The binder covered a surface of the bacterial protein CowN where helices meet loops. One helix presented phenylalanine, histidine and threonine side chains, and around it lay a loop of prolines and acidic residues, the cysteines at the C-terminus and a stretch near the N-terminus. The structures and binding outcomes described here all came from computational prediction and were not measured.

Target sequence: MDERLKGDTAIDRYVTFKGIDCDGNAARVMKLIEQYAVDERYASPFWDYFFNKRHPSSGPEPDDLFLIHTNINQIYDLFQSAEDEAALALLQWVEFNCC

Starting minibinder, 94 residues: GPSIILRARLTPDGRVEVSVRPTPNLPRDIEDQVIPVYNAAKARLLARVAAYAARPLLRPGDVFRWVETRRLRDAAGREVPLRVVRQIDVRPLQ

Backbone model:
């Protein structure tokens, strides 16, 4: 079977059964992290490391789901420190539905 | 050992969901080697999904699974086997 990567243009991403949109909700989690991590109250060398991984000067870029799952505890700590219940619920949704 | 599990759910009408399960305890000293493996595995999975979505003979309940091992090196030079699983589940149209 001679298969080529044409899926990006030929396959649309759909919500098929439960409204699952793992990449979209991962992007929403990343937006929240960006908003909190620039705040001096939450400043940490870890977030510098994290964003350098997301947009490295060289080498391959991971996607947002990879970054969230490999750093899940630090993201929980951030959202808990900010007492953002909606962010915590979204992160829990991504963890539960996209693992 | 560390592993990556990528799973796609495909309906016979070609709709696709992709989920990812990297190892929750991925050692930091192999992470830069894992990222290109993960990216390539995701691209291969999506390419296979596109090929299968074009086939009229897929049936609900079909499962297609590929397992491979990539041999990485940690900071001490020791071999670390990384298990990579790609899987497609064909779901009903509901």

At the start, the binder met CowN mainly through its second strand and first helix. Each trial was made from the working design, the highest-ranked sequence up to that point, and compared with it. Mutations always refer to binder residues.

Trial 1, Y38R+A50Y, ranked far lower than the starting design. In the binder's first helix, Y38 had hydrogen-bonded to target D63 and rested against target F66, while A50 had touched target I11. The variant could not be placed reliably on CowN. Losing an aromatic ring that served both a polar and a nonpolar partner may have been costly, but the two mutations were not tested separately.

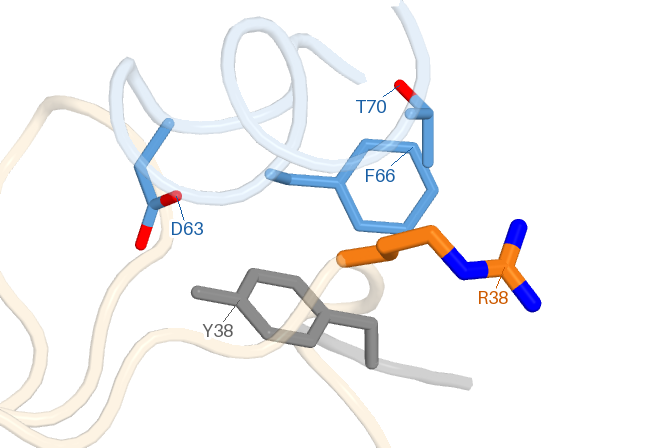
Y38R laid onto the earlier design's pose, with the old side chain in gray, the new one in orange and target D63, F66 and T70 in blue. Only one of the repeated predictions is pictured each time, with dashes for its possible hydrogen bonds; the text follows the consensus of the predictions, so the two can differ.

In trial 2, P2Y left predicted affinity about the same. Neither residue made a lasting contact from this loop at the binder's N-terminus. The binder shifted, and its E31 traded a salt bridge with target K53 for contact with target F66. The mutation was not kept.

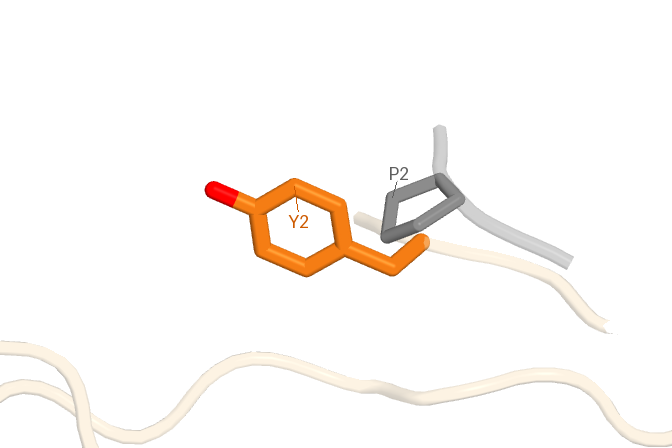
P2Y, with no target residue close enough to be drawn.

R48M, in trial 3, was computed to be roughly neutral. Binder R48, in the first helix, had formed a salt bridge with target E3, whereas methionine found no regular partner. That ion pair apparently contributed little, and the working design stayed as it was.

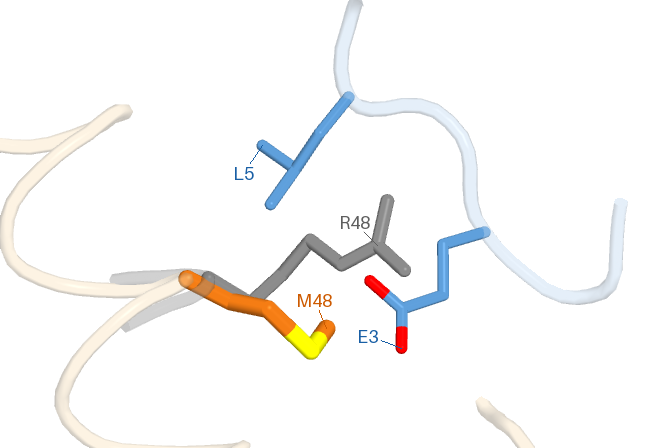
R48M near target E3 and L5, with the old binder laid onto the new pose.

With I35H+N39M in trial 4, the modelled interaction got much weaker. Binder I35 had nestled among target P60, P62 and F66, and binder N39 had hydrogen-bonded to the backbone of target E61. No dependable complex emerged. Histidine brought polarity to a nonpolar patch and methionine removed a hydrogen-bonding amide, so either or both could have been responsible.

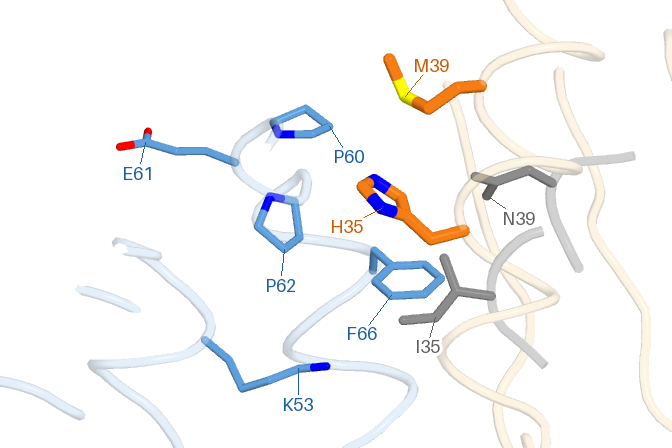
I35H+N39M beside target K53, P60, E61, P62 and F66.

Trial 5 introduced P22V, and predicted affinity rose sharply. Proline, in the binder's second strand, had touched target F66, H69 and T70, and valine kept F66 and T70. As the binder resettled, the following loop engaged: binder P24 met target I72, and binder N25 hydrogen-bonded to target Q74 and, backbone to backbone, to target T70. Binder K42 lost its salt bridge with target D23. Valine suits strand geometry better than proline does, which may have helped this segment fit the target helix. P22V entered the working design.

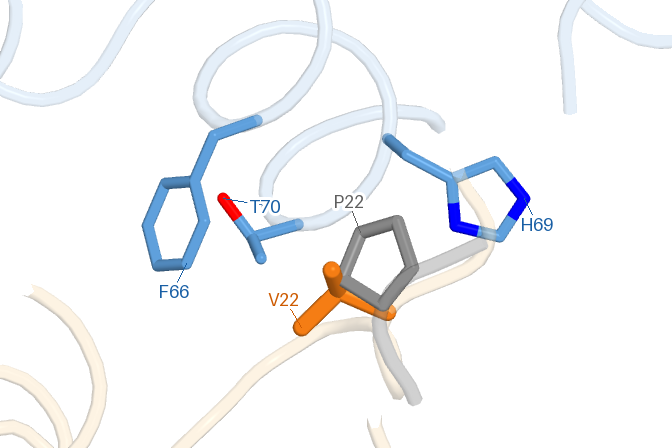
P22V with target F66, H69 and T70.

In trial 6, I35R was computed to be highly unfavorable. Isoleucine had lain against target P60, P62 and F66, and the arginine variant had no convincing placement. A long, charged side chain was probably a poor match for those three nonpolar rings.

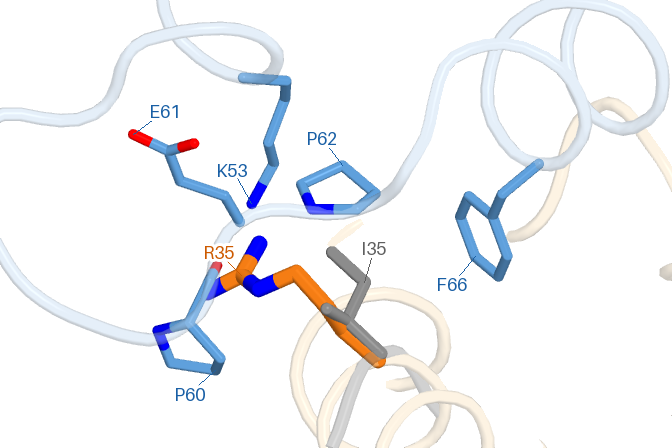
I35R laid onto the earlier design's pose, near target K53, P60, E61, P62 and F66.

V22I ranked lower in trial 7. Isoleucine retained target F66 but touched target H69 instead of T70. The binder moved, restoring the salt bridge from its K42 to target D23 while losing the contacts its P24 and N25 had gained. Both side chains favor strands, so the extra carbon may simply have been too much for the fit that valine allowed.

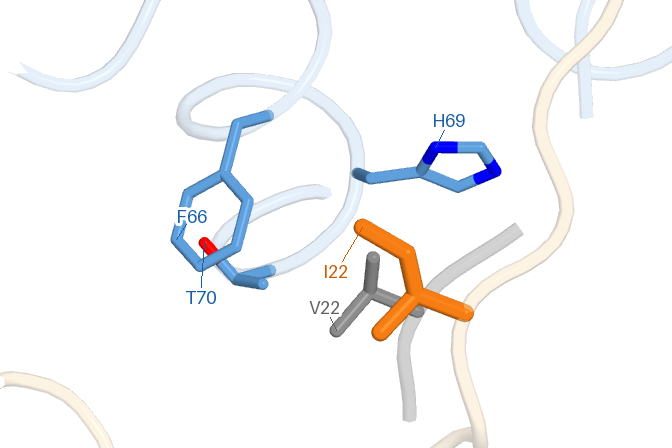
V22I with target F66, H69 and T70.

Trial 8 tested K42Y, and predicted affinity fell steeply. From the binder's first helix, lysine had formed a salt bridge with target D63. With tyrosine, the arrangement of the complex became uncertain. This suggested that the acidic site needed a positive partner, had no room for a rigid ring, or both.

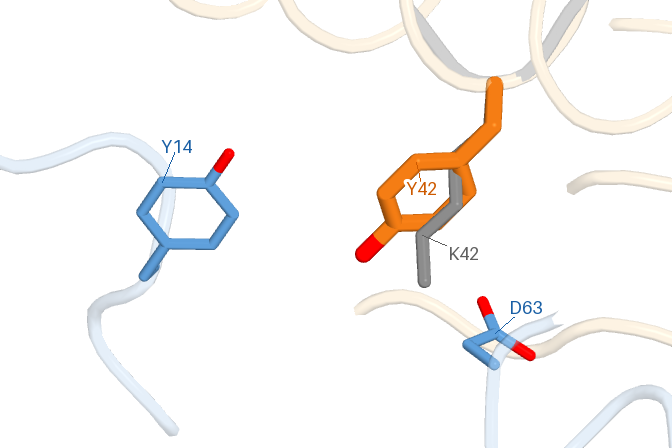
K42Y laid onto the earlier design's pose, beside target Y14 and D63.

R9M, in trial 9, made the modelled interaction much weaker. In the working design, R9 reached from the first strand to target F17, a contact methionine did not maintain. The binder shifted, bringing its V16, V22 and I35 against target F17, H69 and K53, respectively, and pulling its P24 and N25 off their partners. Arginine's flat, charged end can stack on an aromatic ring, which might explain why a nonpolar replacement fell short.

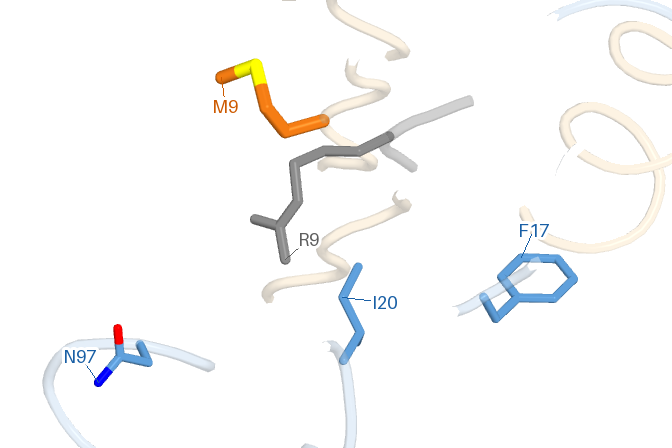
R9M near target F17, I20 and N97.

In trial 10, P36A was computed to be highly favorable. Both residues touched target P60, so the local contact did not explain the gain. Elsewhere, binder L26 came against target F66, and binder P24 moved from target I72 to T70. Proline lacks the backbone NH needed within a helix, and alanine plausibly steadied the stretch carrying binder I35, Y38 and N39. P36A was carried forward alongside P22V.

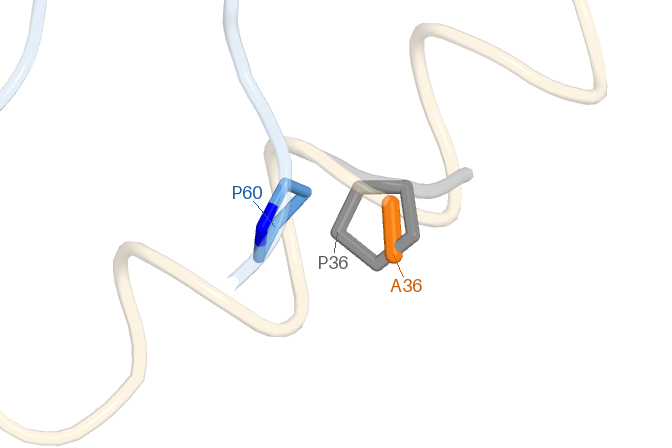
P36A next to target P60.

Trial 11, P56G, ranked about level with the working design and was not retained. This binder loop position had no consistent target partner before or after. Binder T11 gained contact with target F17 and binder S19 lost contact with target C99, with no evident net effect.

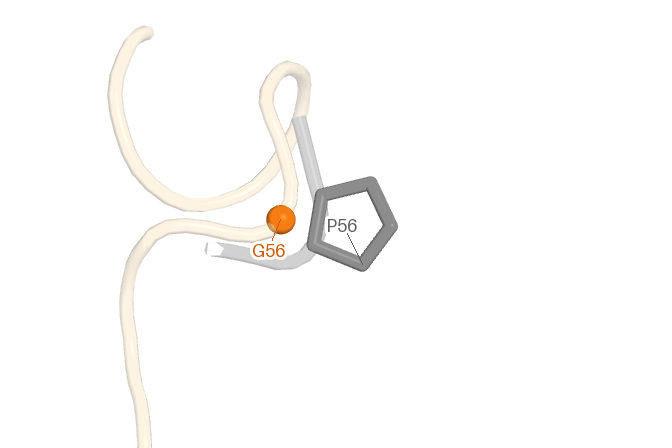
P56G with the old binder laid onto the new pose and no target residue near enough to show.

Predicted affinity held steady with L10A+Q87R in trial 12. In the binder's first strand, alanine grazed target F17 where leucine had made no lasting contact, and position 87, in the fourth strand, stayed out of the interface. Binder T11 again reached target F17, while binder P24 left target T70. The pair was not adopted.

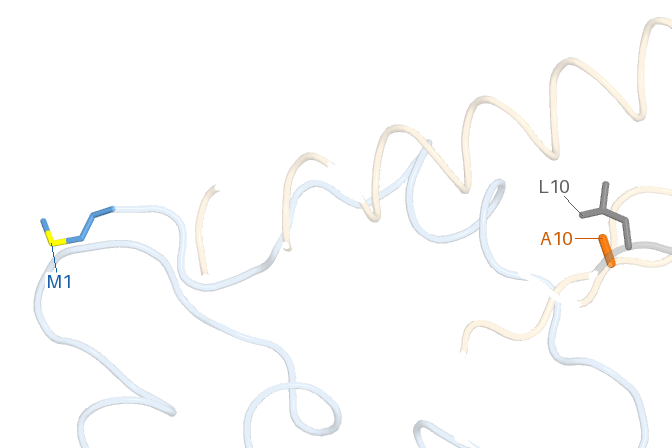
L10A with target M1.

In trial 13, N25L left the modelled interaction essentially unchanged and was not kept. The hydrogen bonds from binder N25 to target T70 and Q74 gave way to a faint touch on T70. Binder V22 gained target H69, while binder E17, S19 and P24 lost contacts. The N25 hydrogen bonds thus seemed dispensable here, a reason for caution in using them to explain trials 5, 7 and 9.

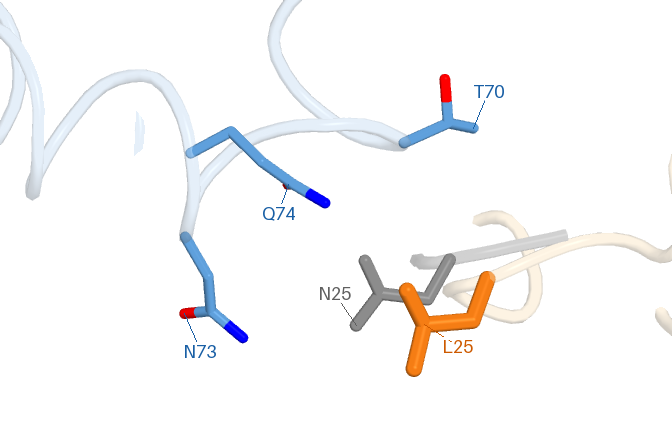
N25L beside target T70, N73 and Q74.

A50P was computed to be about neutral in trial 14, and alanine stayed. By then this position in the binder's first helix had no stable target contact, and proline added none. Binder E17 gained a hydrogen bond to the backbone of target C22, as binder S19 and P24 parted from target C99 and T70. Any distortion of the helix may have been too far from the interface to matter.

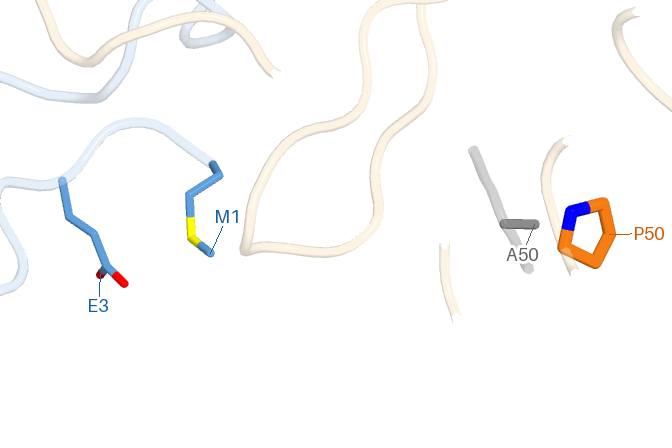
A50P near target M1 and E3.

Trial 15 made the mutation I35L, and predicted affinity fell by a large margin. Leucine still met target P62 and F66 but no longer reached P60. In the shifted complex, binder L26 also lost target F66, and binder P24 lost target T70. Since the two isomers differ only in branching, the site appeared to demand a particular shape as well as nonpolar character.

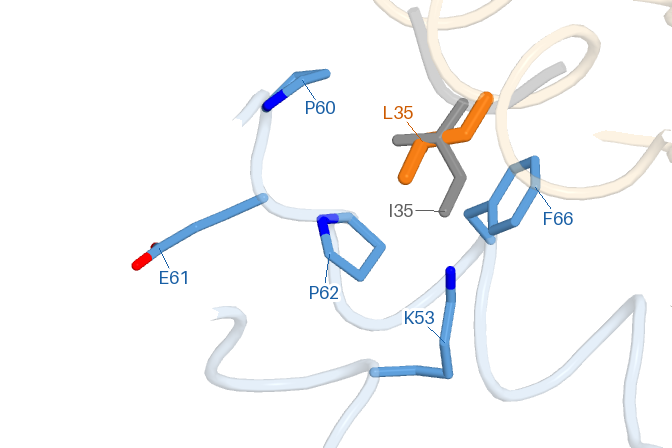
I35L among target K53, P60, E61, P62 and F66.

V20A, in trial 16, hardly moved the ranking and was not carried forward. Valine, in the binder's second strand, had leaned on target L65 and H69, with hydrogen bonds from its backbone to H69 and to the backbone of target C98. Alanine kept only the bond to C98, and binder P24 lost target T70. That backbone pairing, which needs no large side chain, may have sufficed.

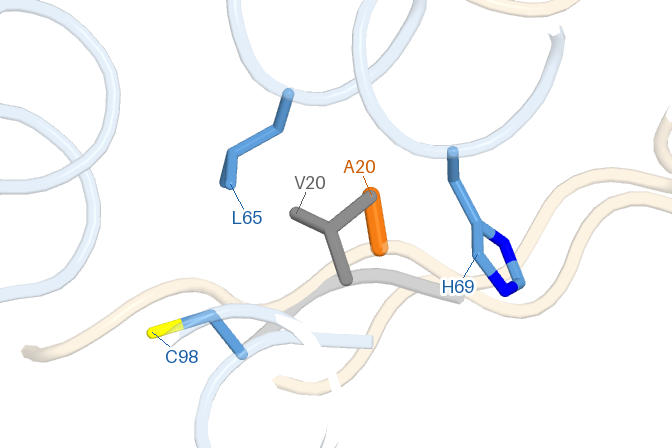
V20A with target L65, H69 and C98.

With T23P in trial 17, the modelled interaction was about as strong as before. Threonine had only brushed target T70 from the binder's loop, and proline brushed H69 as well. Binder E17 hydrogen-bonded to the backbone of target C22, and binder P24 slipped off target T70. This lightly engaged position seemed tolerant, and the working design kept threonine.

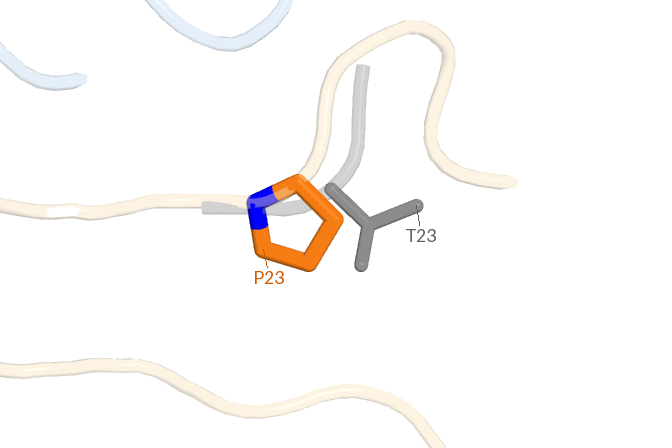
T23P, with no target residue within drawing distance.

Trial 18 combined L10A+S19G, and predicted affinity rose. Binder S19 had sat against target C98 and C99, which glycine only skimmed, and binder A10 made a new, faint contact with target F17. Binder T11 and E17 both settled against that ring, and E17 hydrogen-bonded to the backbone of target C22. Smaller side chains may have let the two strands seat better. L10A had been part of a neutral pair in trial 12, but neither mutation was tried alone, so neither could take the credit. Both joined the working design.

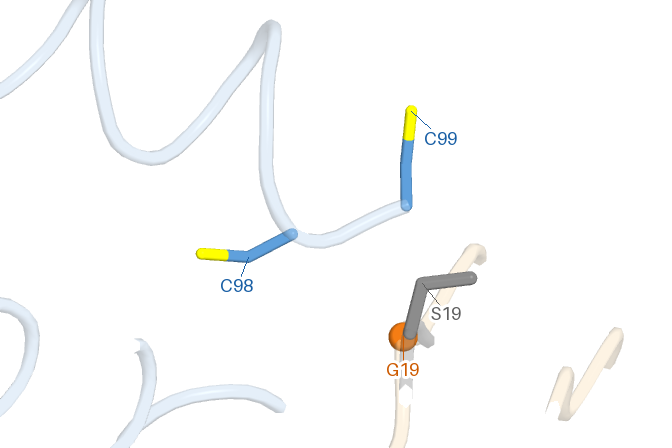
S19G beside target C98 and C99.

In trial 19, V18I+G19W ranked lower. Binder position 18 exchanged glancing contacts with target C22 and L65 for similar ones with L65 and C98, while tryptophan lay more fully against target C98 and C99. Binder R21 and V22 engaged target H69 and binder R91 reached target F17, but the backbone of binder V20 lost its hydrogen bond to H69. Added bulk may have disturbed the strand's fit despite the new contacts, though the two mutations' effects could not be separated.

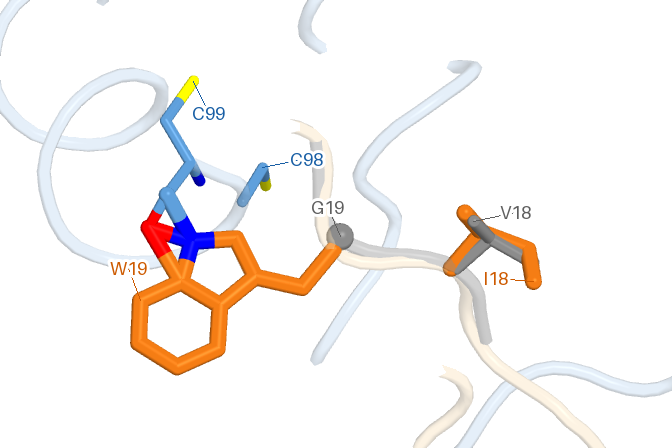
V18I+G19W with target C98 and C99.

The best design overall came from trial 18. It carried L10A+S19G+P22V+A36 in place of P36, ranked far higher than the start and had a confidently predicted interface.

Final sequence: GPSIILRARATPDGRVEVGVRVTPNLPRDIEDQVIAVYNAAKARLLARVAAYAARPLLRPGDVFRWVETRRLRDAAGREVPLRVVRQIDVRPLQ

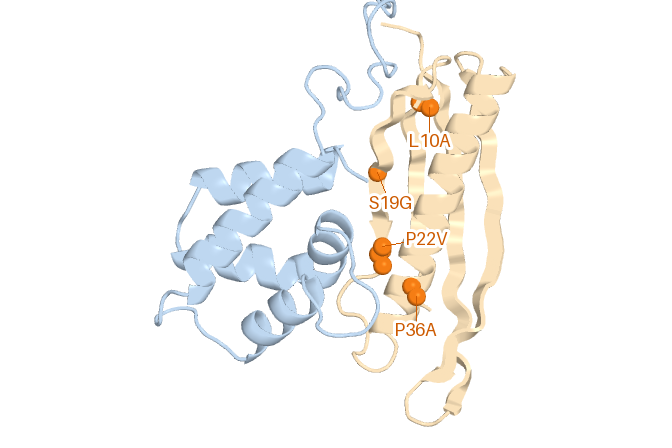
The whole final complex, with CowN in pale blue, the binder in pale orange and the side chains that differ from the start as orange spheres.

The predictions favored a binder that surrounded target F66 with well-fitted nonpolar side chains, supplied by binder V22, L26, V34, I35 and the ring of Y38. Binder position 35 did best with isoleucine, which spanned target P60, P62 and F66. Valine outranked both proline and isoleucine at binder position 22, and alanine far outranked proline at 36. Around this center, the predictions preferred the positive charge of binder K42 opposite target D63, and binder R9 against target F17. Binder Y38 and N39 hydrogen-bonded to the target's acidic loop, although each was changed only as part of a pair.

Along the second strand, the favored design paired the backbone of binder V20 with target C98 and had glycine at 19, together with alanine at 10 in the first strand. The changes to avoid, by these predictions, were proline at 22 or 36, arginine or leucine at 35, tyrosine at 42, methionine at 9, and combined extra bulk at 18 and 19. The single mutations tried at binder positions 2, 20, 23, 25, 48, 50 and 56 made little computed difference.